# Shaping a minibinder for an Xre domain antitoxin

The target is an Xre domain protein from Eubacteriales, the antitoxin component of a toxin-antitoxin system. The sequence used here may be just one domain of it.

Target sequence: MFAQTVKDIIEDNKNNGRVINQKDLAEILGMTKQSFSNKMQRDTFTVADVVKIADYLGMQLILKGENDYIIK

The starting design is an 87-residue minibinder: SLLSEEELSKEIAKDIANVFKNFPEDYAGMSDEEQKKNIILFFEHLMKDMLIEGKIPSPEGYIEGFKEDLMKGSLEEFKKNVLKAVQ

Predicted starting complex, target first:
């Protein structure tokens, strides 16, 4: 689930002329790009991982419903 | 759910083999000792991922044993064993 969202974000930015380097995402999470690639395949990102990625990208993680709640 | 030892061994070998297949240029120019250190870091994260997936009960024993075996052994033999295990 989260891995596909990360893939979609990278692809959308590429289509808009912005490159998100997976090596940089790996560094933010404290791992090698080989481990990051494997985490993308296994979809083992934690909520903490996604928050770090979102922060790096200037994005917010939100639970949307009747009310919206930002996950920090 | 927890994997059997056979299932675990195969899944580990598959993921390590994929690292060598997909990132061969990252190992170009590394000494055997540098490659071993890189492989150990990858394995540490793999065990943490398998814990998250509920496939192992604890990563520590697997990490310690893997480090010992890889550091005292031949990198060439390790790579051969990985390829053999995924066939």
């Amino acid at each position: 689930m989260f891995a596909q969202t990360v893939k979609d974000i990278i692809e959308d930015n590429k289509n808009n002329g912005r490159v998100i380097n997976q090596k940089d995402l790996a560094e933010i999470l404290g791992m090698t790009k080989q481990s990051f690639s494997n985490k993308m395949q296994r979809d083992t990102f934690t909520v903490a991982d996604v928050v770090k990625i979102a922060d790096y990208l200037g994005m917010q993680l939100i639970l949307k419903g009747e009310n919206d709640y930002i996950i920090k | 759910s927890l994997l059997s030892e056979e299932e675990l061994s195969k899944e580990i070998a598959k993921d390590i083999a994929n690292v060598f297949k997909n990132f061969p240029e990252d190992y170009a120019g590394m000494s055997d000792e540098e490659q071993k250190k890189n492989i150990i870091l990858f394995f540490e994260h793999l065990m943490k991922d398998m814990l998250i997936e509920g496939k192992i009960p604890s990563p520590e024993g697997y990490i310690e044993g893997f480090k010992e075996d890889l550091m005292k052994g031949s990198l060439e033999e390790f790579k051969k064993n990985v390829l053999k295990a995924v066939q």

The site runs from the target's Met31, in a loop, along a helix carrying Gln34, Ser35, Asn38, Lys39 and Arg42, to Thr44 in the following loop. The binder meets it mainly with its first and third helices. All structures and outcomes described here come from computational prediction, and none has been measured experimentally. Each step is made on the running best and compared with it.

## The middle of the site and the Gln34 edge

The first step, F42A, is predicted to impair binding. The binder's Phe42, on helix 3, lies across the target's Gln34, Ser35 and Asn38. With alanine there, the model cannot place the binder reliably, which suggests that this stretch of target helix needs a broad side chain to cover it. The starting design remains the running best.

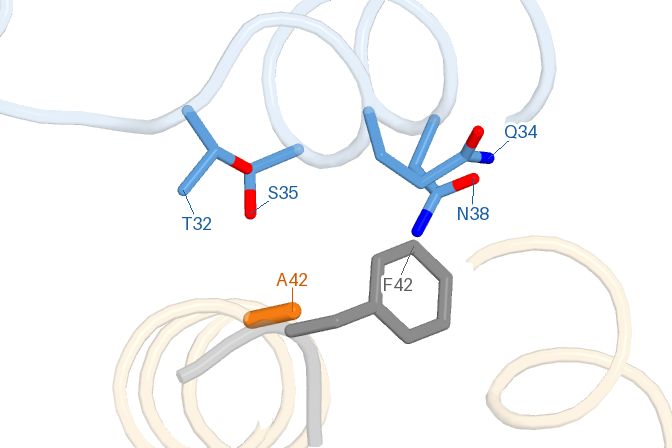
The F42A change beside target Gln34, Ser35 and Asn38, with the old side chain in gray, the new one in orange and target residues in blue. Dashes in these pictures mark polar contacts in a single prediction; the text counts only contacts that most of the models share.

N18S+F42Y is predicted to improve binding and becomes the running best. Binder position 18, on helix 1, makes no lasting target contact as either residue. Tyr42 keeps a ring against the target's Gln34 and Ser35 and adds a hydrogen bond to its Asn38, while the binder's Asp15 loses its own bond to that residue. Among other shifts, binder Leu41 now reaches target Met31. The tyrosine hydroxyl is a plausible source of the gain, though the two changes are not tested apart.

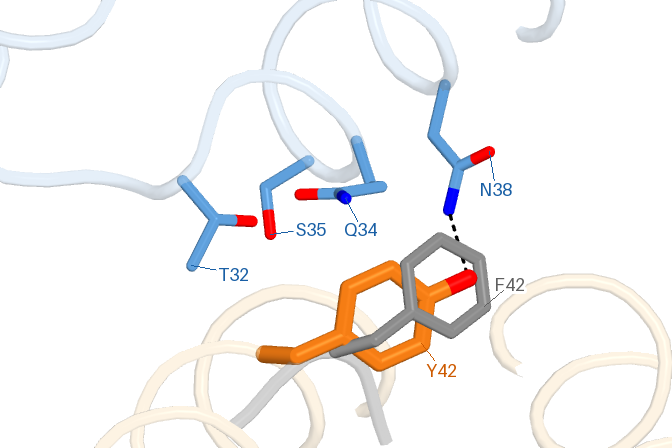
The F42Y change, with target Thr32, Gln34, Ser35 and Asn38.

Next, F23N is predicted to improve binding. In the loop after binder helix 1, Phe23 rests against the target's Gln34. Asparagine replaces that contact with a hydrogen bond, and binder Ser18 also bonds to Gln34 as Asp26 stops doing so. The polar glutamine evidently has no need of an aromatic neighbor at this position. Asn23 is carried forward.

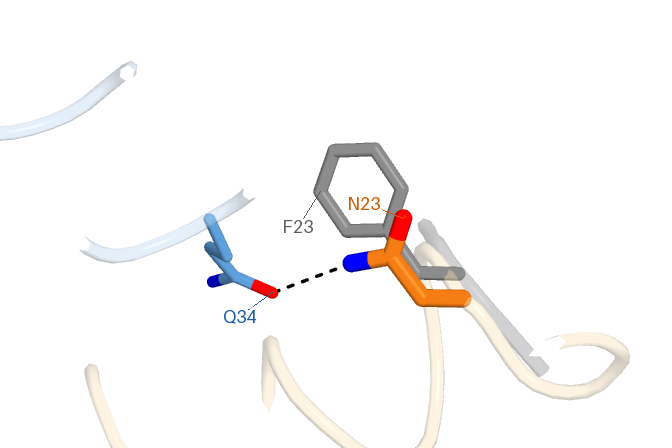
The F23N change next to target Gln34.

With L41Q, the prediction is that binding is strongly impaired. Leu41, on binder helix 3, sits against the target's Met31, and the glutamine variant has no dependable bound arrangement. An amide is probably a poor substitute for leucine beside a greasy methionine side chain. Leu41 stays.

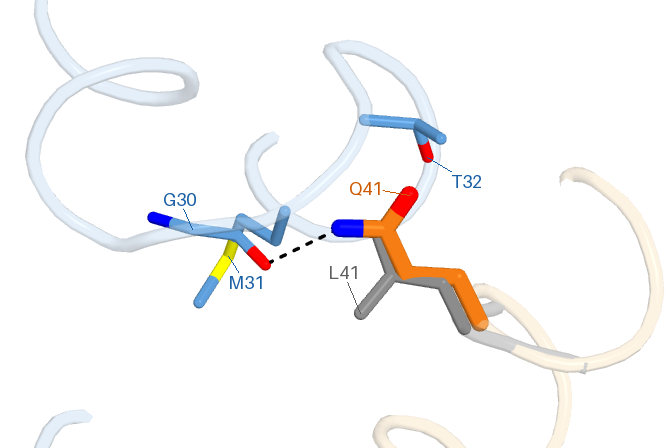
The L41Q change, with target Gly30, Met31 and Thr32.

V19L is predicted to improve binding. Val19, on binder helix 1, only grazes the target's Gln34, whereas the longer leucine settles against it. The binder's neighboring contacts adjust: Ser18 and Asn23 lose their hydrogen bonds to Gln34, Asn23 leans on it instead, and Asp26 regains its bond. Leu41 also reaches target Thr32. Closer packing may account for the gain, and Leu19 joins the running best.

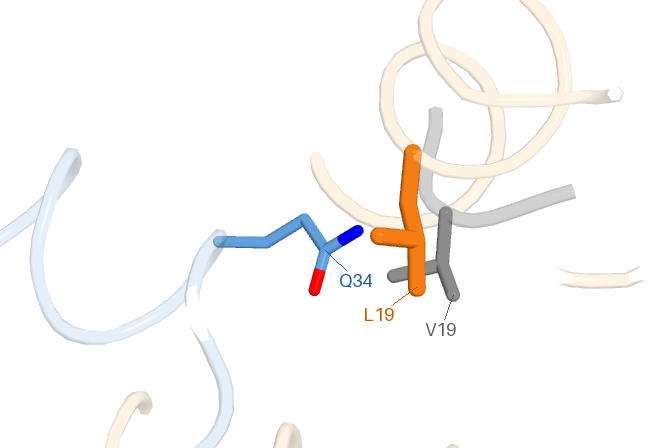
The V19L change alongside target Gln34.

## The acidic flanks and the center of helix 3

D15E is predicted to impair binding sharply. Asp15, on binder helix 1, forms a salt bridge with the target's Arg42, and glutamate forms one too. The contacts therefore do not explain the loss, although the extra methylene may be awkward to accommodate. Keeping a charge does not guarantee an equivalent residue, and Asp15 is retained.

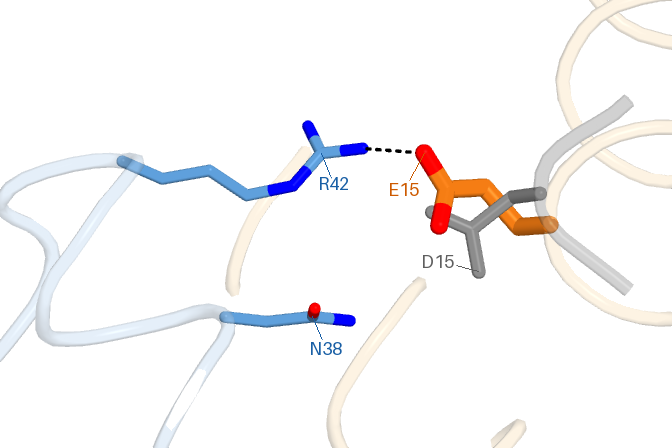
The D15E change near target Asn38 and Arg42.

The pair D26E+E53N is predicted to impair binding severely and is dropped. On binder helix 2, Asp26 has a salt bridge to the target's Lys33 and a hydrogen bond to Gln34. On helix 3, Glu53 pairs with target Arg42 and touches Thr44. The variant lengthens one acid and neutralizes the other, and the model finds no convincing placement for it. Either change, or both, could be responsible.

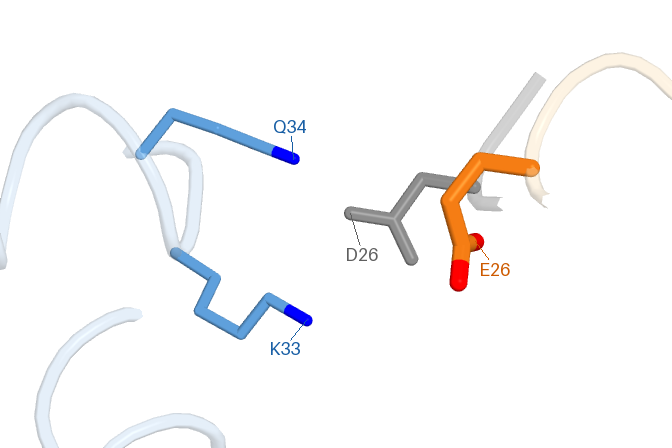
The D26E change with target Lys33 and Gln34, the variant overlaid on the earlier design's pose.

For Y42F+H45Q, the model predicts impaired binding. Both positions are on binder helix 3. Phenylalanine still covers the target's Gln34, Ser35 and Asn38 but cannot hydrogen bond to Asn38, which returns to binder Asp15. Gln45 touches target Met31 and Ser35 as His45 does, while binder Leu41 loses contact with Met31. This fits a benefit from the tyrosine hydroxyl, but the histidine change prevents a clean assignment. Tyr42 and His45 both stay.

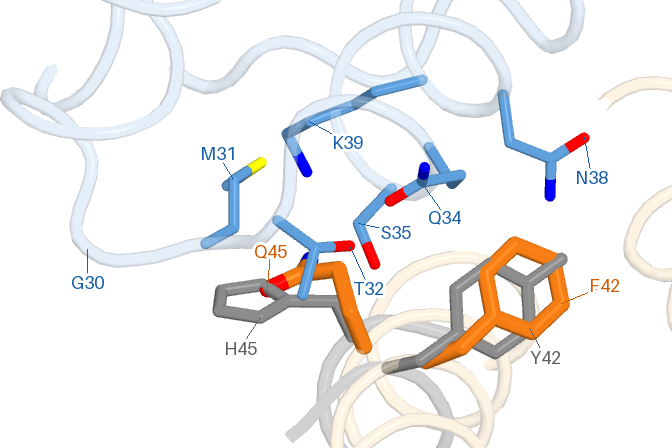
The Y42F and H45Q changes, with target residues including Met31, Gln34, Ser35 and Asn38.

E11S+N38E is predicted to impair binding, leaving the running best as it is. Glu11, on binder helix 1, makes a salt bridge with the target's Arg42, while the short, neutral serine has no lasting contact. The binder's own position 38, on helix 3, only brushes target Thr32 before and after. Binder Glu53 also loses its packing against Arg42. Weaker engagement of that arginine is a reasonable explanation, though the added acid could contribute.

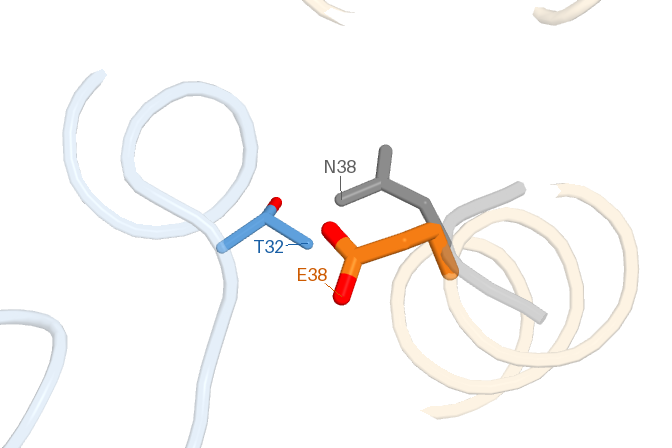
The binder's N38E change beside target Thr32.

## The face toward Met31

H45D is predicted to impair binding by a wide margin. The binder's His45 spans the target's Met31 and Ser35, whereas aspartate touches only Ser35. A short, charged side chain probably leaves the methionine less well covered and is costly to shield from water. His45 is kept.

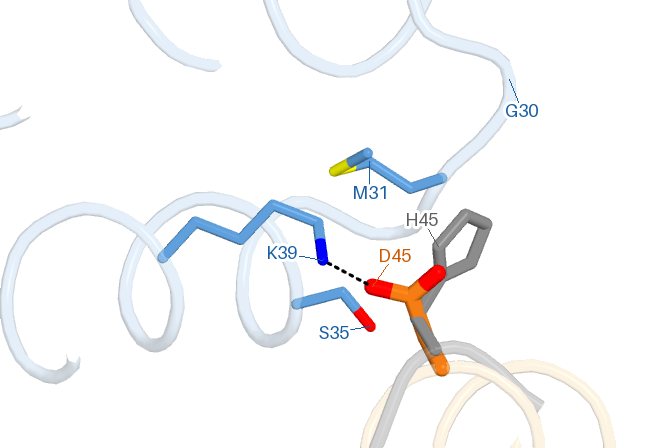
The H45D change among target Gly30, Met31, Ser35 and Lys39.

L41R is predicted to impair binding greatly. The binder's Leu41 nestles against target Met31 and Thr32. Arginine gives up both contacts for a hydrogen bond to the backbone of target Gly30, and binder Tyr42 loses touch with Ser35. The new bond appears to be poor compensation for the nonpolar packing, so leucine stays.

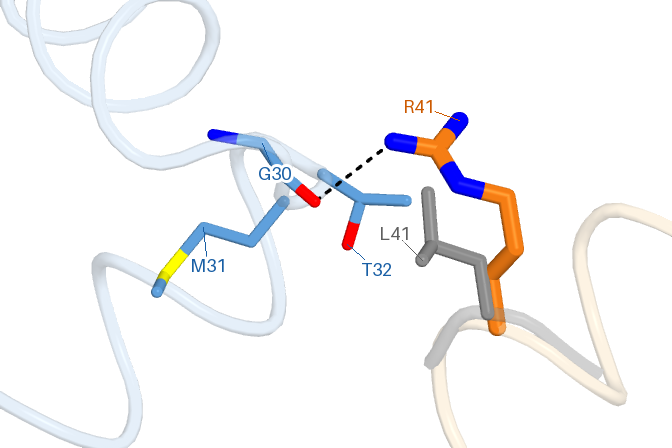
The L41R change by the target loop of Gly30, Met31 and Thr32.

At the same position, L41K is predicted to impair binding heavily and is set aside. Lysine touches the target's Met31 and Thr32 just as leucine does, so lost contacts cannot explain this result. Taken with glutamine and arginine, it suggests that the position needs a compact, nonpolar side chain and tolerates a flexible one with a polar tip poorly.

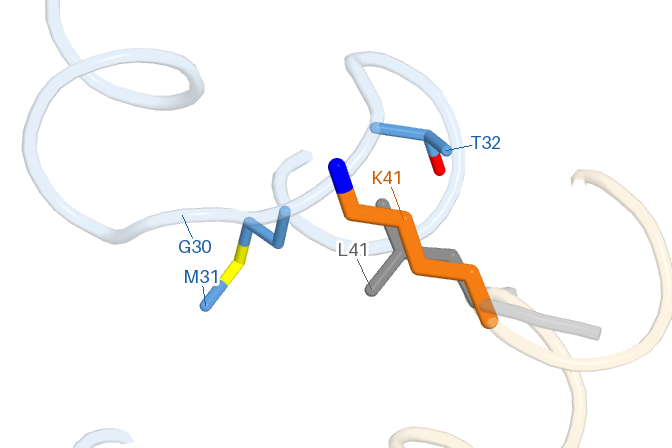
The L41K change facing target Gly30, Met31 and Thr32.

## Around Lys39 and Thr44

Predicted binding is greatly impaired by I52H. Ile52, near the end of binder helix 3, lies against the target's Thr44. Histidine keeps that contact, and binder His45 gains one with target Lys39, so the contacts offer no clear cause. A branched aliphatic side chain may simply fit the threonine better than a flat, polar ring. Ile52 remains.

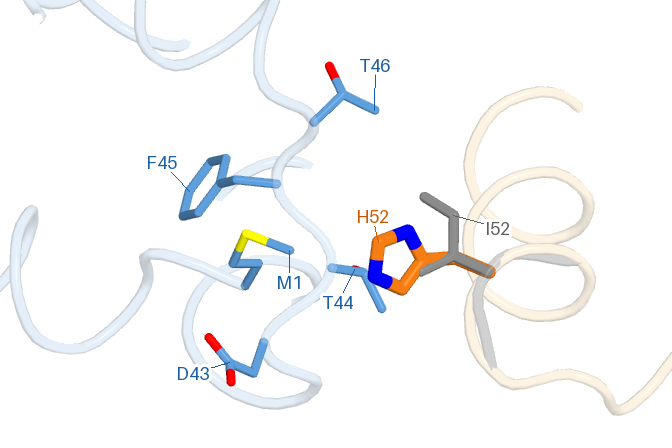
The I52H change, with target Thr44 and nearby Asp43, Phe45 and Thr46.

D49G is predicted to impair binding severely. From binder helix 3, Asp49 forms a salt bridge with the target's Lys39, hydrogen bonds to Thr44, and sits against both Arg42 and Thr44. Glycine has no side chain for any of this and can also loosen a helix. The resulting complex is too uncertain to interpret, and Asp49 stays.

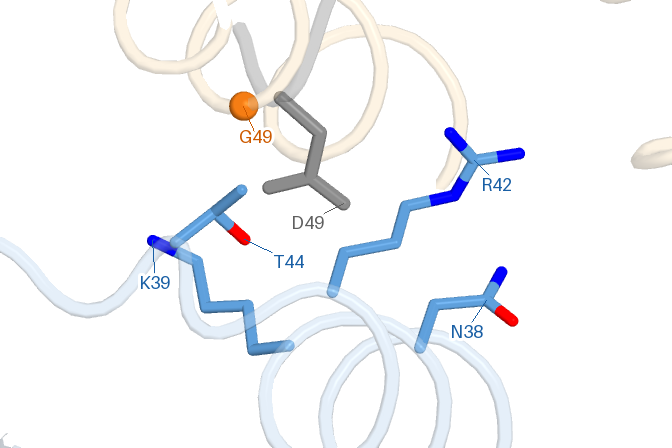
The D49G change amid target Asn38, Lys39, Arg42 and Thr44.

D49Q is predicted to impair binding sharply as well, again without a trustworthy placement. Glutamine suits a helix and can form hydrogen bonds, but it is longer than aspartate and cannot make the salt bridge to target Lys39. Together, the two variants point to a need for aspartate's charge, its short reach, or both. The running best is unchanged.

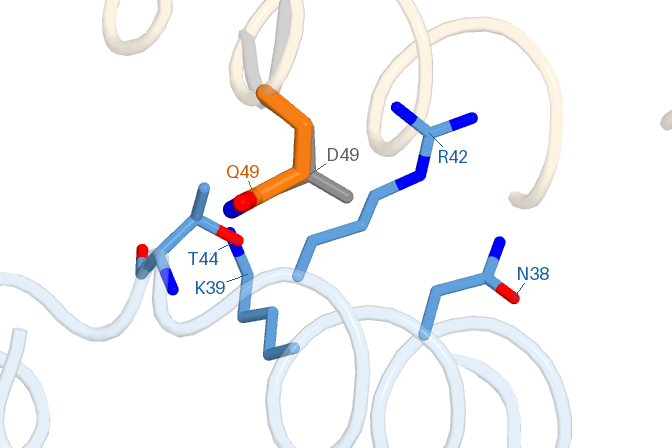
The D49Q change near target Lys39, Arg42 and Thr44, the variant superimposed on the earlier design's pose.

## The edges at Gln34 and Arg42

N23P+K36R is predicted to improve binding and becomes the running best. The binder's Asn23 touches target Gln34, while Pro23 has no persistent contact. Its neighbor Pro24 now meets Gln34, and binder Leu19 and Asp26 lose their contacts with it. Position 36, on binder helix 3, has no stable target contact as lysine or arginine. Proline may stiffen the loop in a useful shape, but the contacts do not show why the pair helps, and neither change can be credited alone.

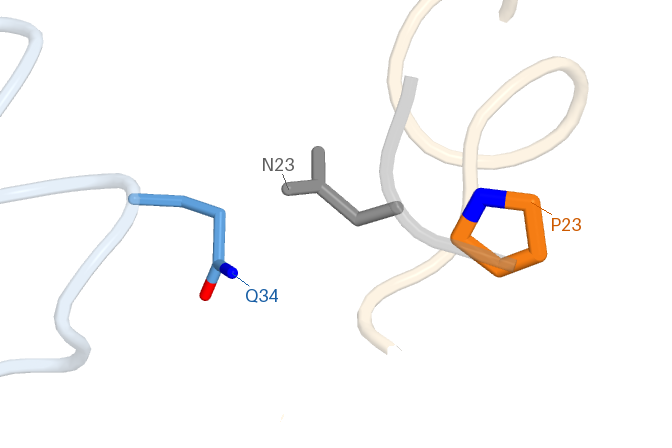
The N23P change in the binder loop near target Gln34.

E53R is predicted to impair binding strongly and is not kept. The binder's Glu53 makes a salt bridge with target Arg42 and rests against Thr44. With arginine there, the model settles on no reliable complex. Reversing the charge probably turns attraction into repulsion, and the earlier loss with D26E+E53N is also consistent with a need for an acid here.

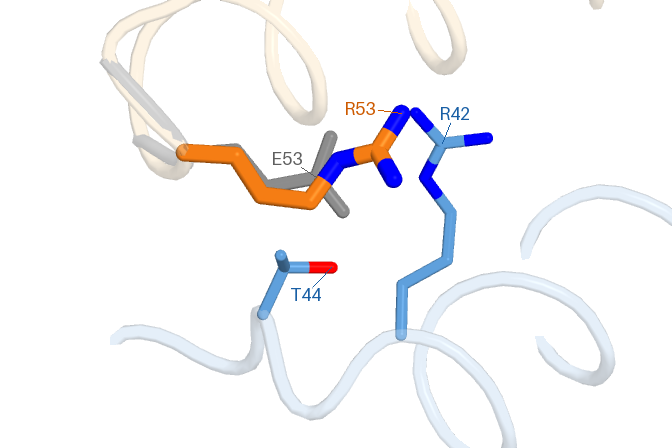
The E53R change by target Arg42 and Thr44, the variant overlaid on the earlier design's pose.

## What this target favors

The best design overall carries N18S+V19L+F23P+K36R+F42Y relative to the start. It is predicted to bind far better than the starting design, and its interface is modelled with confidence.

Best design: SLLSEEELSKEIAKDIASLFKNPPEDYAGMSDEEQRKNIILYFEHLMKDMLIEGKIPSPEGYIEGFKEDLMKGSLEEFKKNVLKAVQ

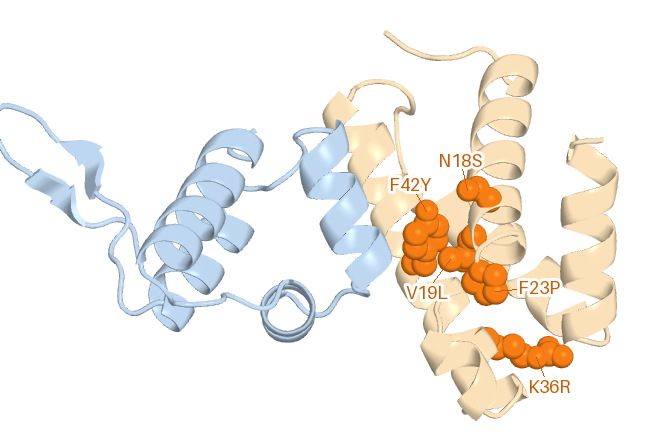
The whole final complex, with the target in pale blue, the binder in pale orange and side chains that differ from the start as orange spheres.

The predictions favor an interface carried mainly by binder helix 3. At one end, nonpolar Leu41 covers the target's Met31 and Thr32, and His45 spans Met31, Ser35 and Lys39. In the middle, position 42 favors an aromatic ring over target Gln34 and Ser35, probably best supplied by tyrosine with its hydrogen bond to Asn38. At the other end, aliphatic Ile52 lies against target Thr44.

The target's basic residues favor well-placed acids. Binder Asp49 links Lys39 and Thr44, while Glu53 and, from helix 1, Glu11 pair with Arg42, although the evidence for Glu11 comes from a double change. Position 15 prefers aspartate to glutamate. Binder Lys55 remains close to target Arg42, a like-charge pairing that no step tests.

The edge by target Gln34 is more accommodating. Leucine is favored over valine at binder position 19, and the nearby loop accepts asparagine or proline at 23, with Pro24 making the contact in the best design.

The predictions argue against polar or charged side chains at binder position 41, a small residue at 42, aspartate at 45, histidine at 52, and removing or reversing the negative charge at 49 and 53.